# Shaping a minibinder for an Arcobacteraceae nuclease domain

The target is the Phage-Barnase-EndoU-ColicinE5/D-RelE like nuclease 3 domain-containing protein from Arcobacteraceae.

Target sequence: MTLEEFIDFSLKSNTITEIFELRIKEEACKAIKKHTKLNICEYKFIIQEEYIRHVKNKHEEDLYYLSKIPEILNSFSSVEKSLTRNTQTGQTDVSLVFRKEFNDGIVRMVALRVIKTKILSLKTLFRQ

Starting binder: MSEEIEKAIAAVKAEIARLQAKVERIKAENGGKANPPNNPEIYSLAKQIHYLRILLPRLEKLQQ

Structure prediction before any mutation:
Amino acid sequence: MTLEEFIDFSLKSNTITEIFELRIKEEACKAIKKHTKLNICEYKFIIQEEYIRHVKNKHEEDLYYLSKIPEILNSFSSVEKSLTRNTQTGQTDVSLVFRKEFNDGIVRMVALRVIKTKILSLKTLFRQ
Amino acid sequence: MSEEIEKAIAAVKAEIARLQAKVERIKAENGGKANPPNNPEIYSLAKQIHYLRILLPRLEKLQQ
Repeated sequence: MTLEEFIDFSLKSNTITEIFELRIKEEACKAIKKHTKLNICEYKFIIQEEYIRHVKNKHEEDLYYLSKIPEILNSFSSVEKSLTRNTQTGQTDVSLVFRKEFNDGIVRMVALRVIKTKILSLKTLFRQ
Repeated sequence: MSEEIEKAIAAVKAEIARLQAKVERIKAENGGKANPPNNPEIYSLAKQIHYLRILLPRLEKLQQ
């Protein structure tokens, strides 16, 4: 199943738990380490079906850019670390904020780093 | 043929339903907080469900 097929399916269904995995290219993980000091080179990037519906619900006009996630992840214009307190666990969540410049604007993508499963997990995506 | 493919489709759908029920049970055991990022068992189940979902359209195409 391609990313585009996964997106289409996720928008039509709300009852099945599945994830789509993307590989993080070596060049991208080195750049992330350089700019944020986070070593995520052994990590995978995942997209949960529910976060695709989240983007639709909050940023429907930006659905087009969901298909661009591999480009945003692996050839971003900038990346930075973001820290937020998780009030459920009392722990600090570490997220990566990617920005990719396209002809019609800058797209921001936020992914949560999860050490336990060695993943970056999509949280949201929208055009600024 | 067609009967064998039909049985395979039904079996795949049944397995997806079984795996999803297992995900829901694990979530209930963890207060609704378990998800693929924070629970390796749910992560593994979500990947299996995705793999089975890839098979369905291919099997359905062979039914013709």

All structures and binding outcomes here come from computation, and none has been measured.

## The binder's two helices

What happens if the starting binder takes V23Y in its first helix and H50Y+R53N in its second? Predicted affinity is far lower. Originally, Val23 rests against the target's Thr17, His50 meets target Met1 and Phe6 while hydrogen bonding to Glu18, and Arg53 lies along target Phe9 and Ile16. The mutant cannot be placed reliably on the target, so the fate of each contact is unknown. The starting binder remains the working design.

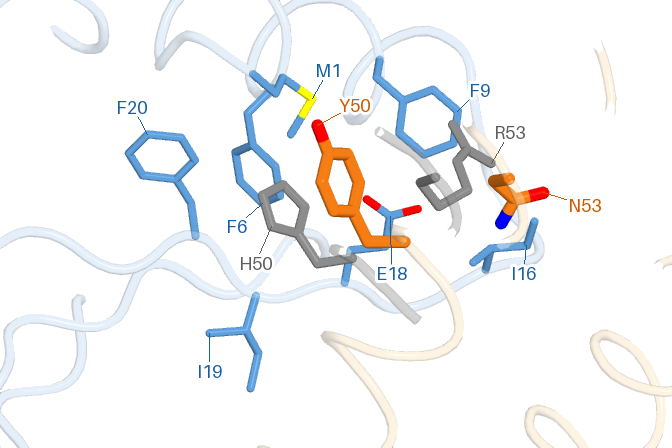
H50Y and R53N near target Met1, Phe6, Phe9, Ile16 and Glu18, with old side chains gray, new ones orange and target residues blue. Here and below, any dashes link polar atoms that lie close in one sampled model; the text goes by what most predictions agree on, which may be fewer bonds.

How does A46V+H50F, both in the second helix, compare? This pair is predicted to boost binding, and it is carried forward. Phe50 gives up the histidine's contacts with target Met1, Phe6 and Glu18 and settles against Phe20 and Glu21 on a target strand. Val46 keeps the alanine's contacts with target Thr17 and Ile19 but leaves Glu18. Nonpolar side chains plausibly suit the hydrophobic Ile19 and Phe20, though neither mutation can be credited alone.

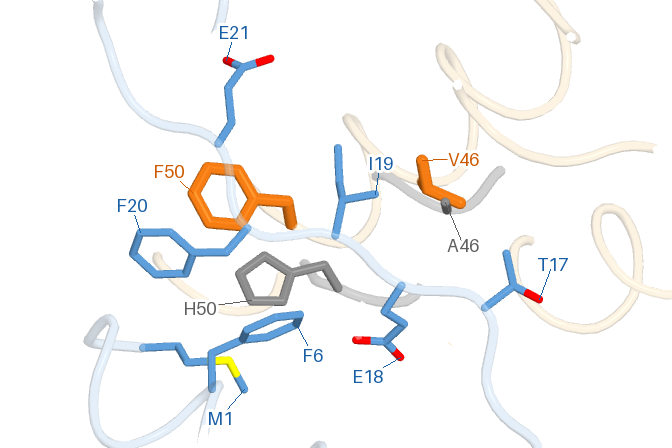
H50F and A46V with target Met1, Phe6 and Thr17 through Glu21.

What does K47H, next to the new valine, do? The predicted effect is strongly negative, and Lys47 stays. The lysine forms a salt bridge with the target's Glu21, which a shorter, mostly uncharged histidine is unlikely to reproduce. But the mutant has no dependable bound structure, so that lost charge pair is not an established explanation.

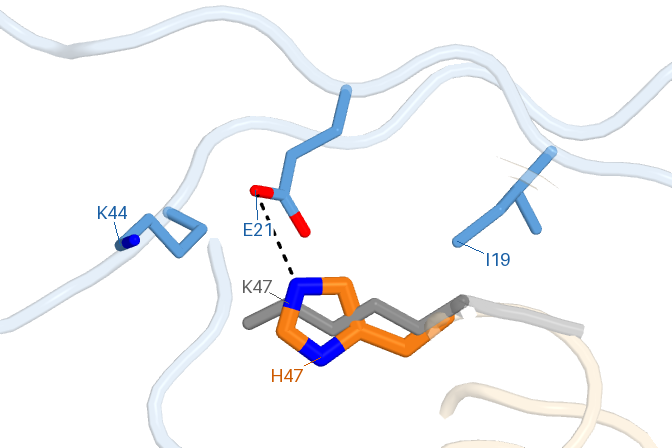
K47H beside target Ile19, Glu21 and Lys44.

## The loop between the helices

How does the binder's loop respond to N35D+P37L? The mutant is predicted to diminish binding sharply and is set aside. Asn35 only grazes the target's Gln48, whereas Pro37 sits against target Gln48 and Ile119 and makes a backbone hydrogen bond to Thr117. Leucine might fit that space poorly, but the model finds no convincing arrangement in which to check.

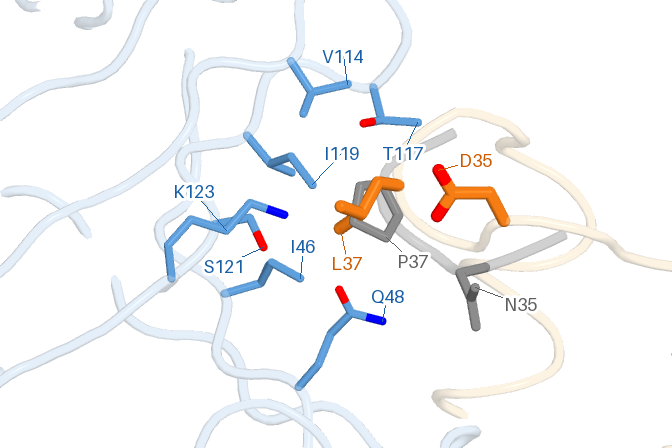
P37L and N35D near target Gln48, Thr117, Ile119 and Ser121.

What about N39D, further along the same loop? Predicted affinity is about the same, and the working design keeps Asn39. The asparagine only brushes the target's Thr17-facing interface at its margin, near target Thr117, and the aspartate has no lasting partner. Binder Lys27 picks up a contact with target Thr17, to no evident benefit. A position this peripheral seems able to take a charge at little cost.

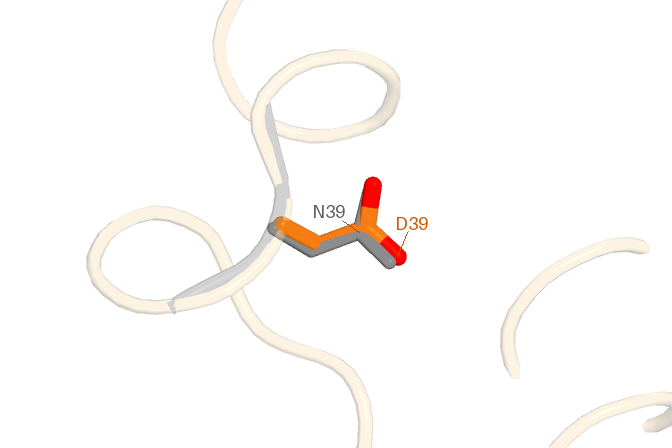
N39D, with no target residue close enough to be drawn.

## The helix faces along target residues 16 to 21

What is the effect of E24L in the first helix? Predicted affinity is higher, and Leu24 joins the working design. The glutamate hardly reached the target's Thr15 and Thr17, while leucine nestles against Ile16 and Thr17 in that target loop. Binder Lys27 trades its hydrogen bond to target Thr17 for contact with Ile16, and binder Asn38 gains a backbone hydrogen bond to target Lys116. The likely lesson is that an isoleucine and a threonine's methyl group offer more to a hydrocarbon side chain than to a carboxylate.

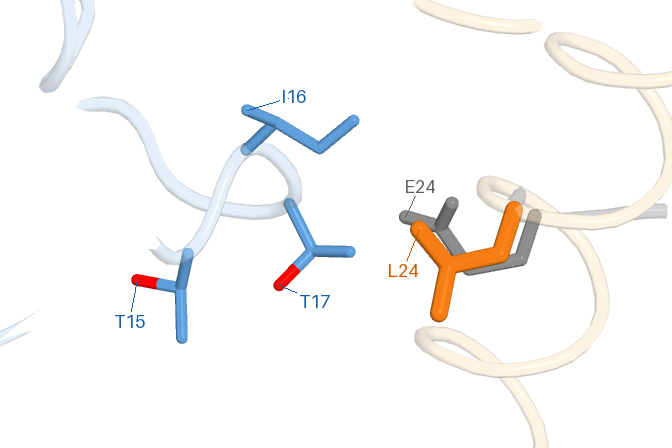
E24L facing target Thr15, Ile16 and Thr17.

How does L24Q+K47H+F50L, spanning both helices, fare? It is predicted to diminish binding greatly, so it is dropped. Leu24 had covered target Ile16 and Thr17, Lys47 had paired with target Glu21, and Phe50 had spread across target Ile19, Phe20 and Glu21. No trustworthy complex emerges. A more polar residue at 24 and a smaller one at 50 could each weaken the hydrophobic contact, but their effects cannot be separated from that of K47H.

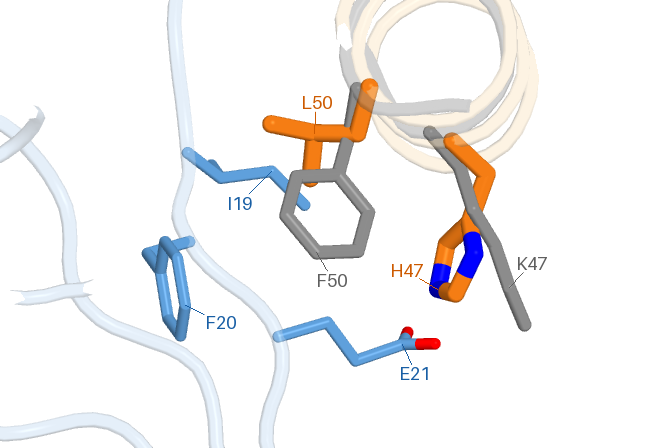
F50L and K47H with target Ile19, Phe20 and Glu21.

And Q20L in the first helix, with F50I+R53H in the second? The predicted effect is large and negative, leaving the working design unchanged. Gln20 hydrogen bonds to the target's Thr17 and Glu18, which a leucine side chain cannot do. Arg53 now forms a salt bridge with that same Glu18, and Phe50 offers a flat ring that isoleucine lacks. The mutant's position on the target is uncertain, so any of these losses might matter.

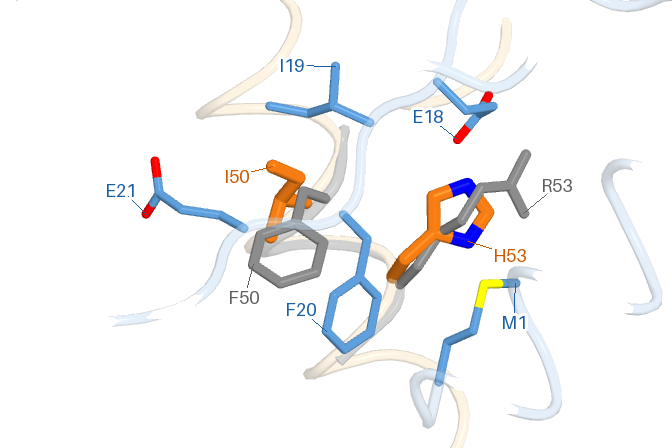
F50I and R53H near target Met1 and Glu18 through Glu21.

What follows from V23N+V46T+R53G, again on both helices? Predicted affinity is much lower, and none of the mutations is kept. Val23 and Val46 provide nonpolar contact with the target's Thr17 and Ile19, respectively, and both become polar. Glycine removes the side chain that pairs with target Glu18 and also tends to destabilize helices. These remain possible causes, since the model cannot settle on a bound arrangement.

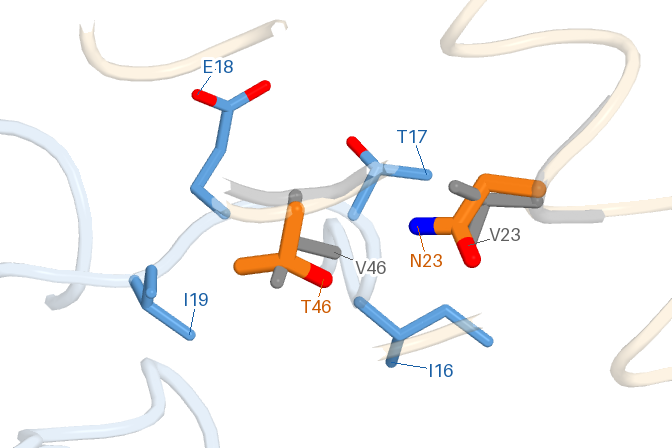
V46T and V23N beside target Ile16, Thr17, Glu18 and Ile19.

## The loop and the second helix

What if P37H in the loop accompanies Y51W+I54L in the second helix? This mutant is predicted to diminish binding severely and goes no further. Pro37 fits against the target's Gln48 and Ile119, Tyr51 hydrogen bonds to target Glu21, and Ile54 only skims target Met1. Histidine adds bulk to the loop and tryptophan lacks tyrosine's hydroxyl, but without a credible complex the cause stays open.

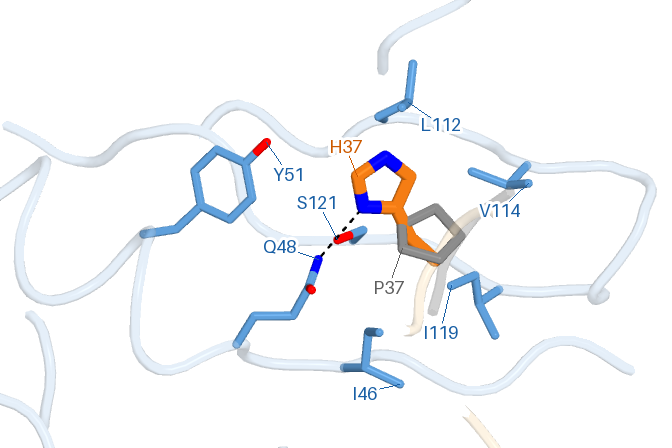
P37H among target Ile46, Gln48, Leu112, Val114 and Ile119.

How does the second helix take P40H+Y43T+I49D? The predicted effect is strongly negative, and all are discarded. Pro40 leans on the target's Lys116 and Thr117. Tyr43 spans target Ile19, Ile46, Thr117 and Ile119 and hydrogen bonds to Glu21, a reach that threonine cannot match. Aspartate at 49 would also put a negative charge near target Glu18. Both are reasonable suspects, although the mutant's placement is too uncertain to confirm either.

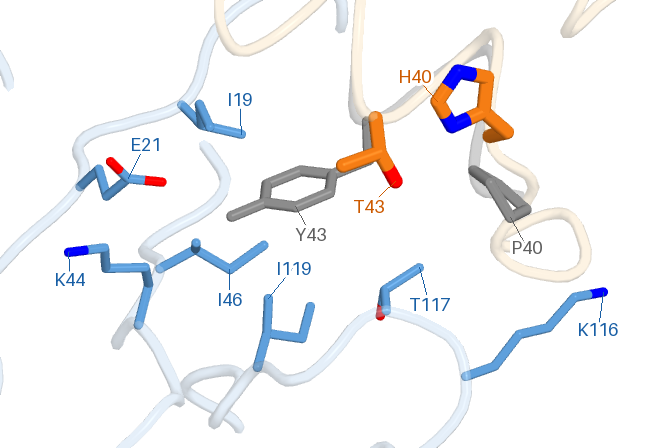
Y43T and P40H with target Ile19, Glu21, Ile46, Lys116, Thr117 and Ile119.

What does Y43F, which removes just a hydroxyl, do on its own? Predicted affinity is far lower, so Tyr43 stays. The phenylalanine still touches the target's Ile46, Thr117 and Ile119, but loses the hydrogen bond to Glu21 and the contact with Ile19. Further away, binder Leu24 parts from target Thr17 and binder Lys27 from target Ile16. The hydroxyl's bond to Glu21 may therefore help hold the whole binder in register.

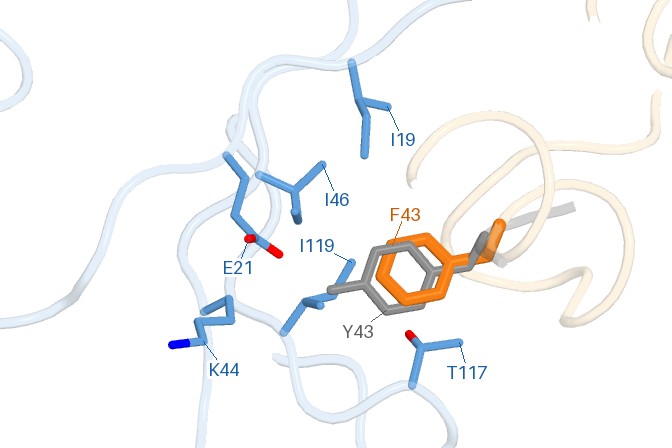
Y43F near target Ile19, Glu21, Ile46, Thr117 and Ile119.

What does K47H do alone, now that the working design contains Leu24? The predicted effect is roughly neutral, and Lys47 is retained. Histidine replaces the salt bridge to the target's Glu21 with a hydrogen bond, so a full positive charge appears dispensable here. The contacts do not explain why the same mutation fared so badly before Leu24 was present. A single prediction deserves caution, especially when carried over to another sequence.

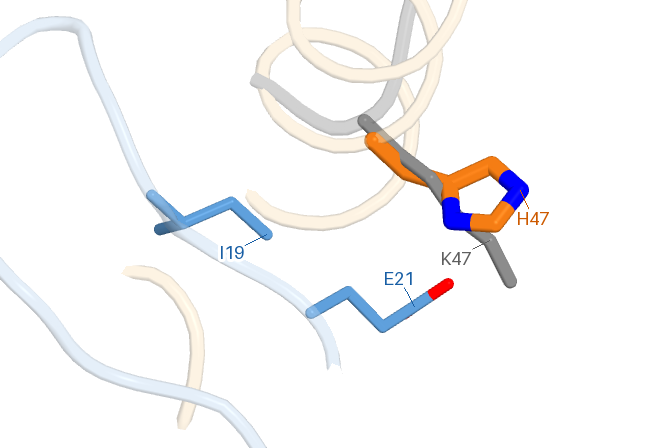
K47H alongside target Ile19 and Glu21.

## Contacts with the target's loops and strands

What happens with V23Y alone in the first helix? It is predicted to diminish binding substantially, and Val23 is kept. Valine sits against the target's Thr17, whereas the tyrosine mutant has no well-defined position on the target. A large ring probably does not fit where the helix passes this target loop. That could also account for the result of V23Y+H50Y+R53N, though it does not clear the other mutations there.

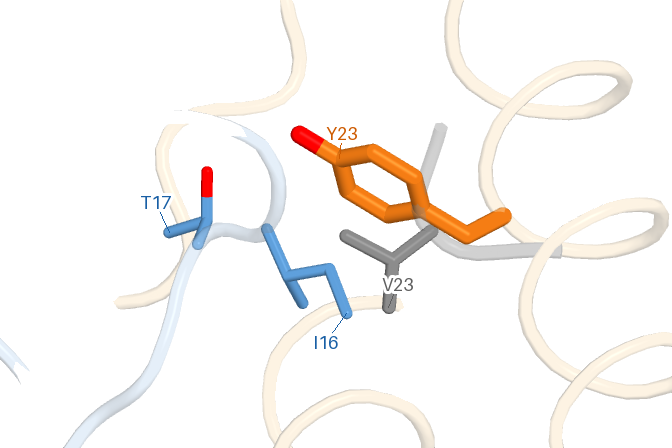
V23Y next to target Ile16 and Thr17.

How does N35D+P37T in the loop combine with K47H in the second helix? The predicted effect is positive, and this mutant becomes the working design. Asp35 lies against the target's Gln48 and hydrogen bonds to it, where asparagine made only glancing contact. Thr37 leaves the proline's partners for target Leu112 and Val114, while binder Pro36 takes over the backbone hydrogen bond to target Thr117 and gains contact with Ile46. His47 again hydrogen bonds to target Glu21.

Since K47H alone was about neutral, the reseated loop is the likelier source of the gain. The contrast with N35D+P37L hints that small, polar threonine suits position 37 better than leucine, but those mutants also differ elsewhere.

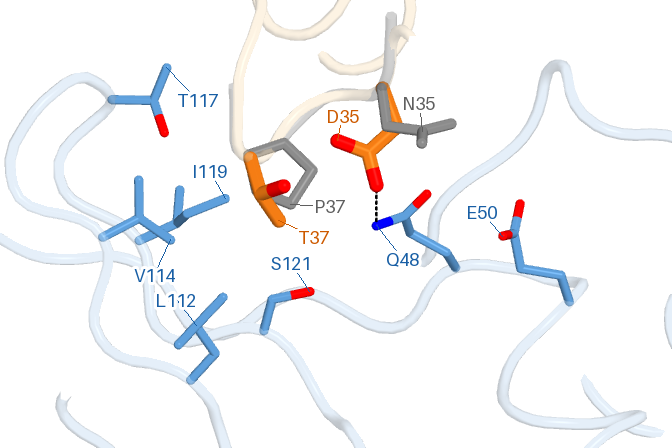
P37T and N35D with target Gln48, Leu112, Val114, Thr117 and Ile119.

What about V46Y+H47I+I49L, clustered in the second helix? Predicted affinity is much lower, and the mutant is not adopted. Tyr46 reaches the target's Thr17 as well as Ile19. Ile47 touches target Ile19 and Glu21 but cannot make histidine's hydrogen bond, and Leu49 loses even the isoleucine's faint contacts. In the first helix, Gln20 and Val23 stop resting on target Thr17, and Gln20 loses its bond to Glu18. The tyrosine may be crowding that helix away, while Glu21 is left short of a polar partner.

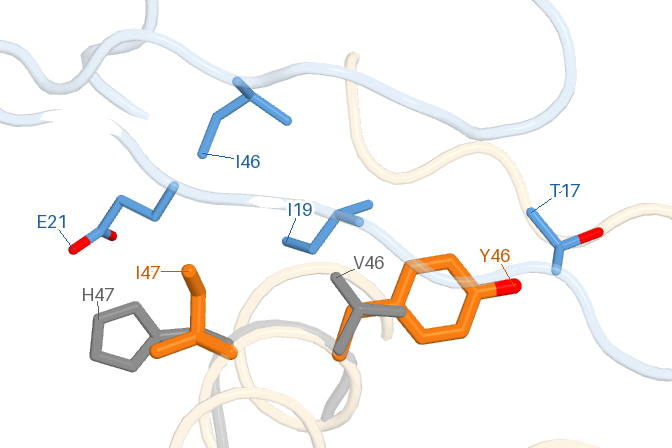
H47I and V46Y near target Thr17, Ile19, Glu21 and Ile46.

What happens when L24E+V46A restores a starting residue in each helix? The pair is predicted to diminish binding considerably, so Leu24 and Val46 remain. Glu24 makes only marginal contact with the target's Ile16 and Thr17, while Ala46 still meets target Ile19. Binder Gln20 also loses its close fit to target Thr17, and binder Thr37 leaves target Leu112. Given the earlier gain from E24L alone, losing the leucine probably matters, but the share due to V46A is unknown.

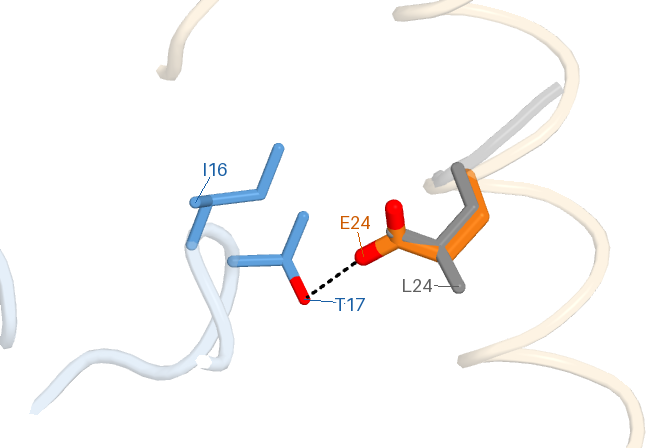
L24E opposite target Ile16 and Thr17.

## What this target asks of a binder

The best design overall carries E24L+N35D+P37T+A46V+K47H+H50F. Its predicted affinity is far higher than the starting binder's, and its interface is modelled with confidence.

Final binder: MSEEIEKAIAAVKAEIARLQAKVLRIKAENGGKADPTNNPEIYSLVHQIFYLRILLPRLEKLQQ

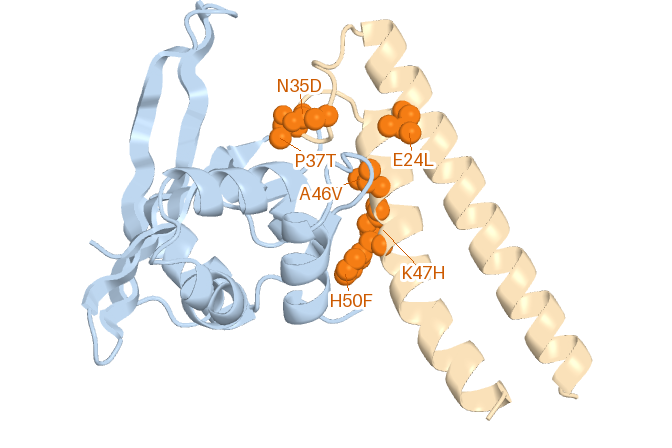
The whole final complex, with the target pale blue, the binder pale orange and side chains that differ from the start shown as orange spheres.

The predictions favor nonpolar cover for the target's Ile16, Thr17, Ile19 and Phe20. In the binder, that means a compact valine at 23, leucine at 24, valine at 46 and phenylalanine at 50. The evidence is most direct at 23 and 24, since 46 and 50 only changed in combinations.

They also favor polar partners for the target's glutamates. Glu21 is met by the binder's Tyr43, whose hydroxyl appears especially important, by Tyr51, and by histidine or lysine at 47. Glu18 is met by binder Gln20 and Arg53. In the binder's loop, Asp35, Pro36 and Thr37 together suit the target strands bearing Gln48, Ile46, Leu112 and Val114.

The changes to avoid, by these predictions, are a bulky ring at binder position 23, glutamate at 24 and loss of the hydroxyl at 43. Larger residues at 37 or 46, aliphatic residues at 47 or 50, and replacements for Arg53 also look risky, though they appeared only alongside other mutations.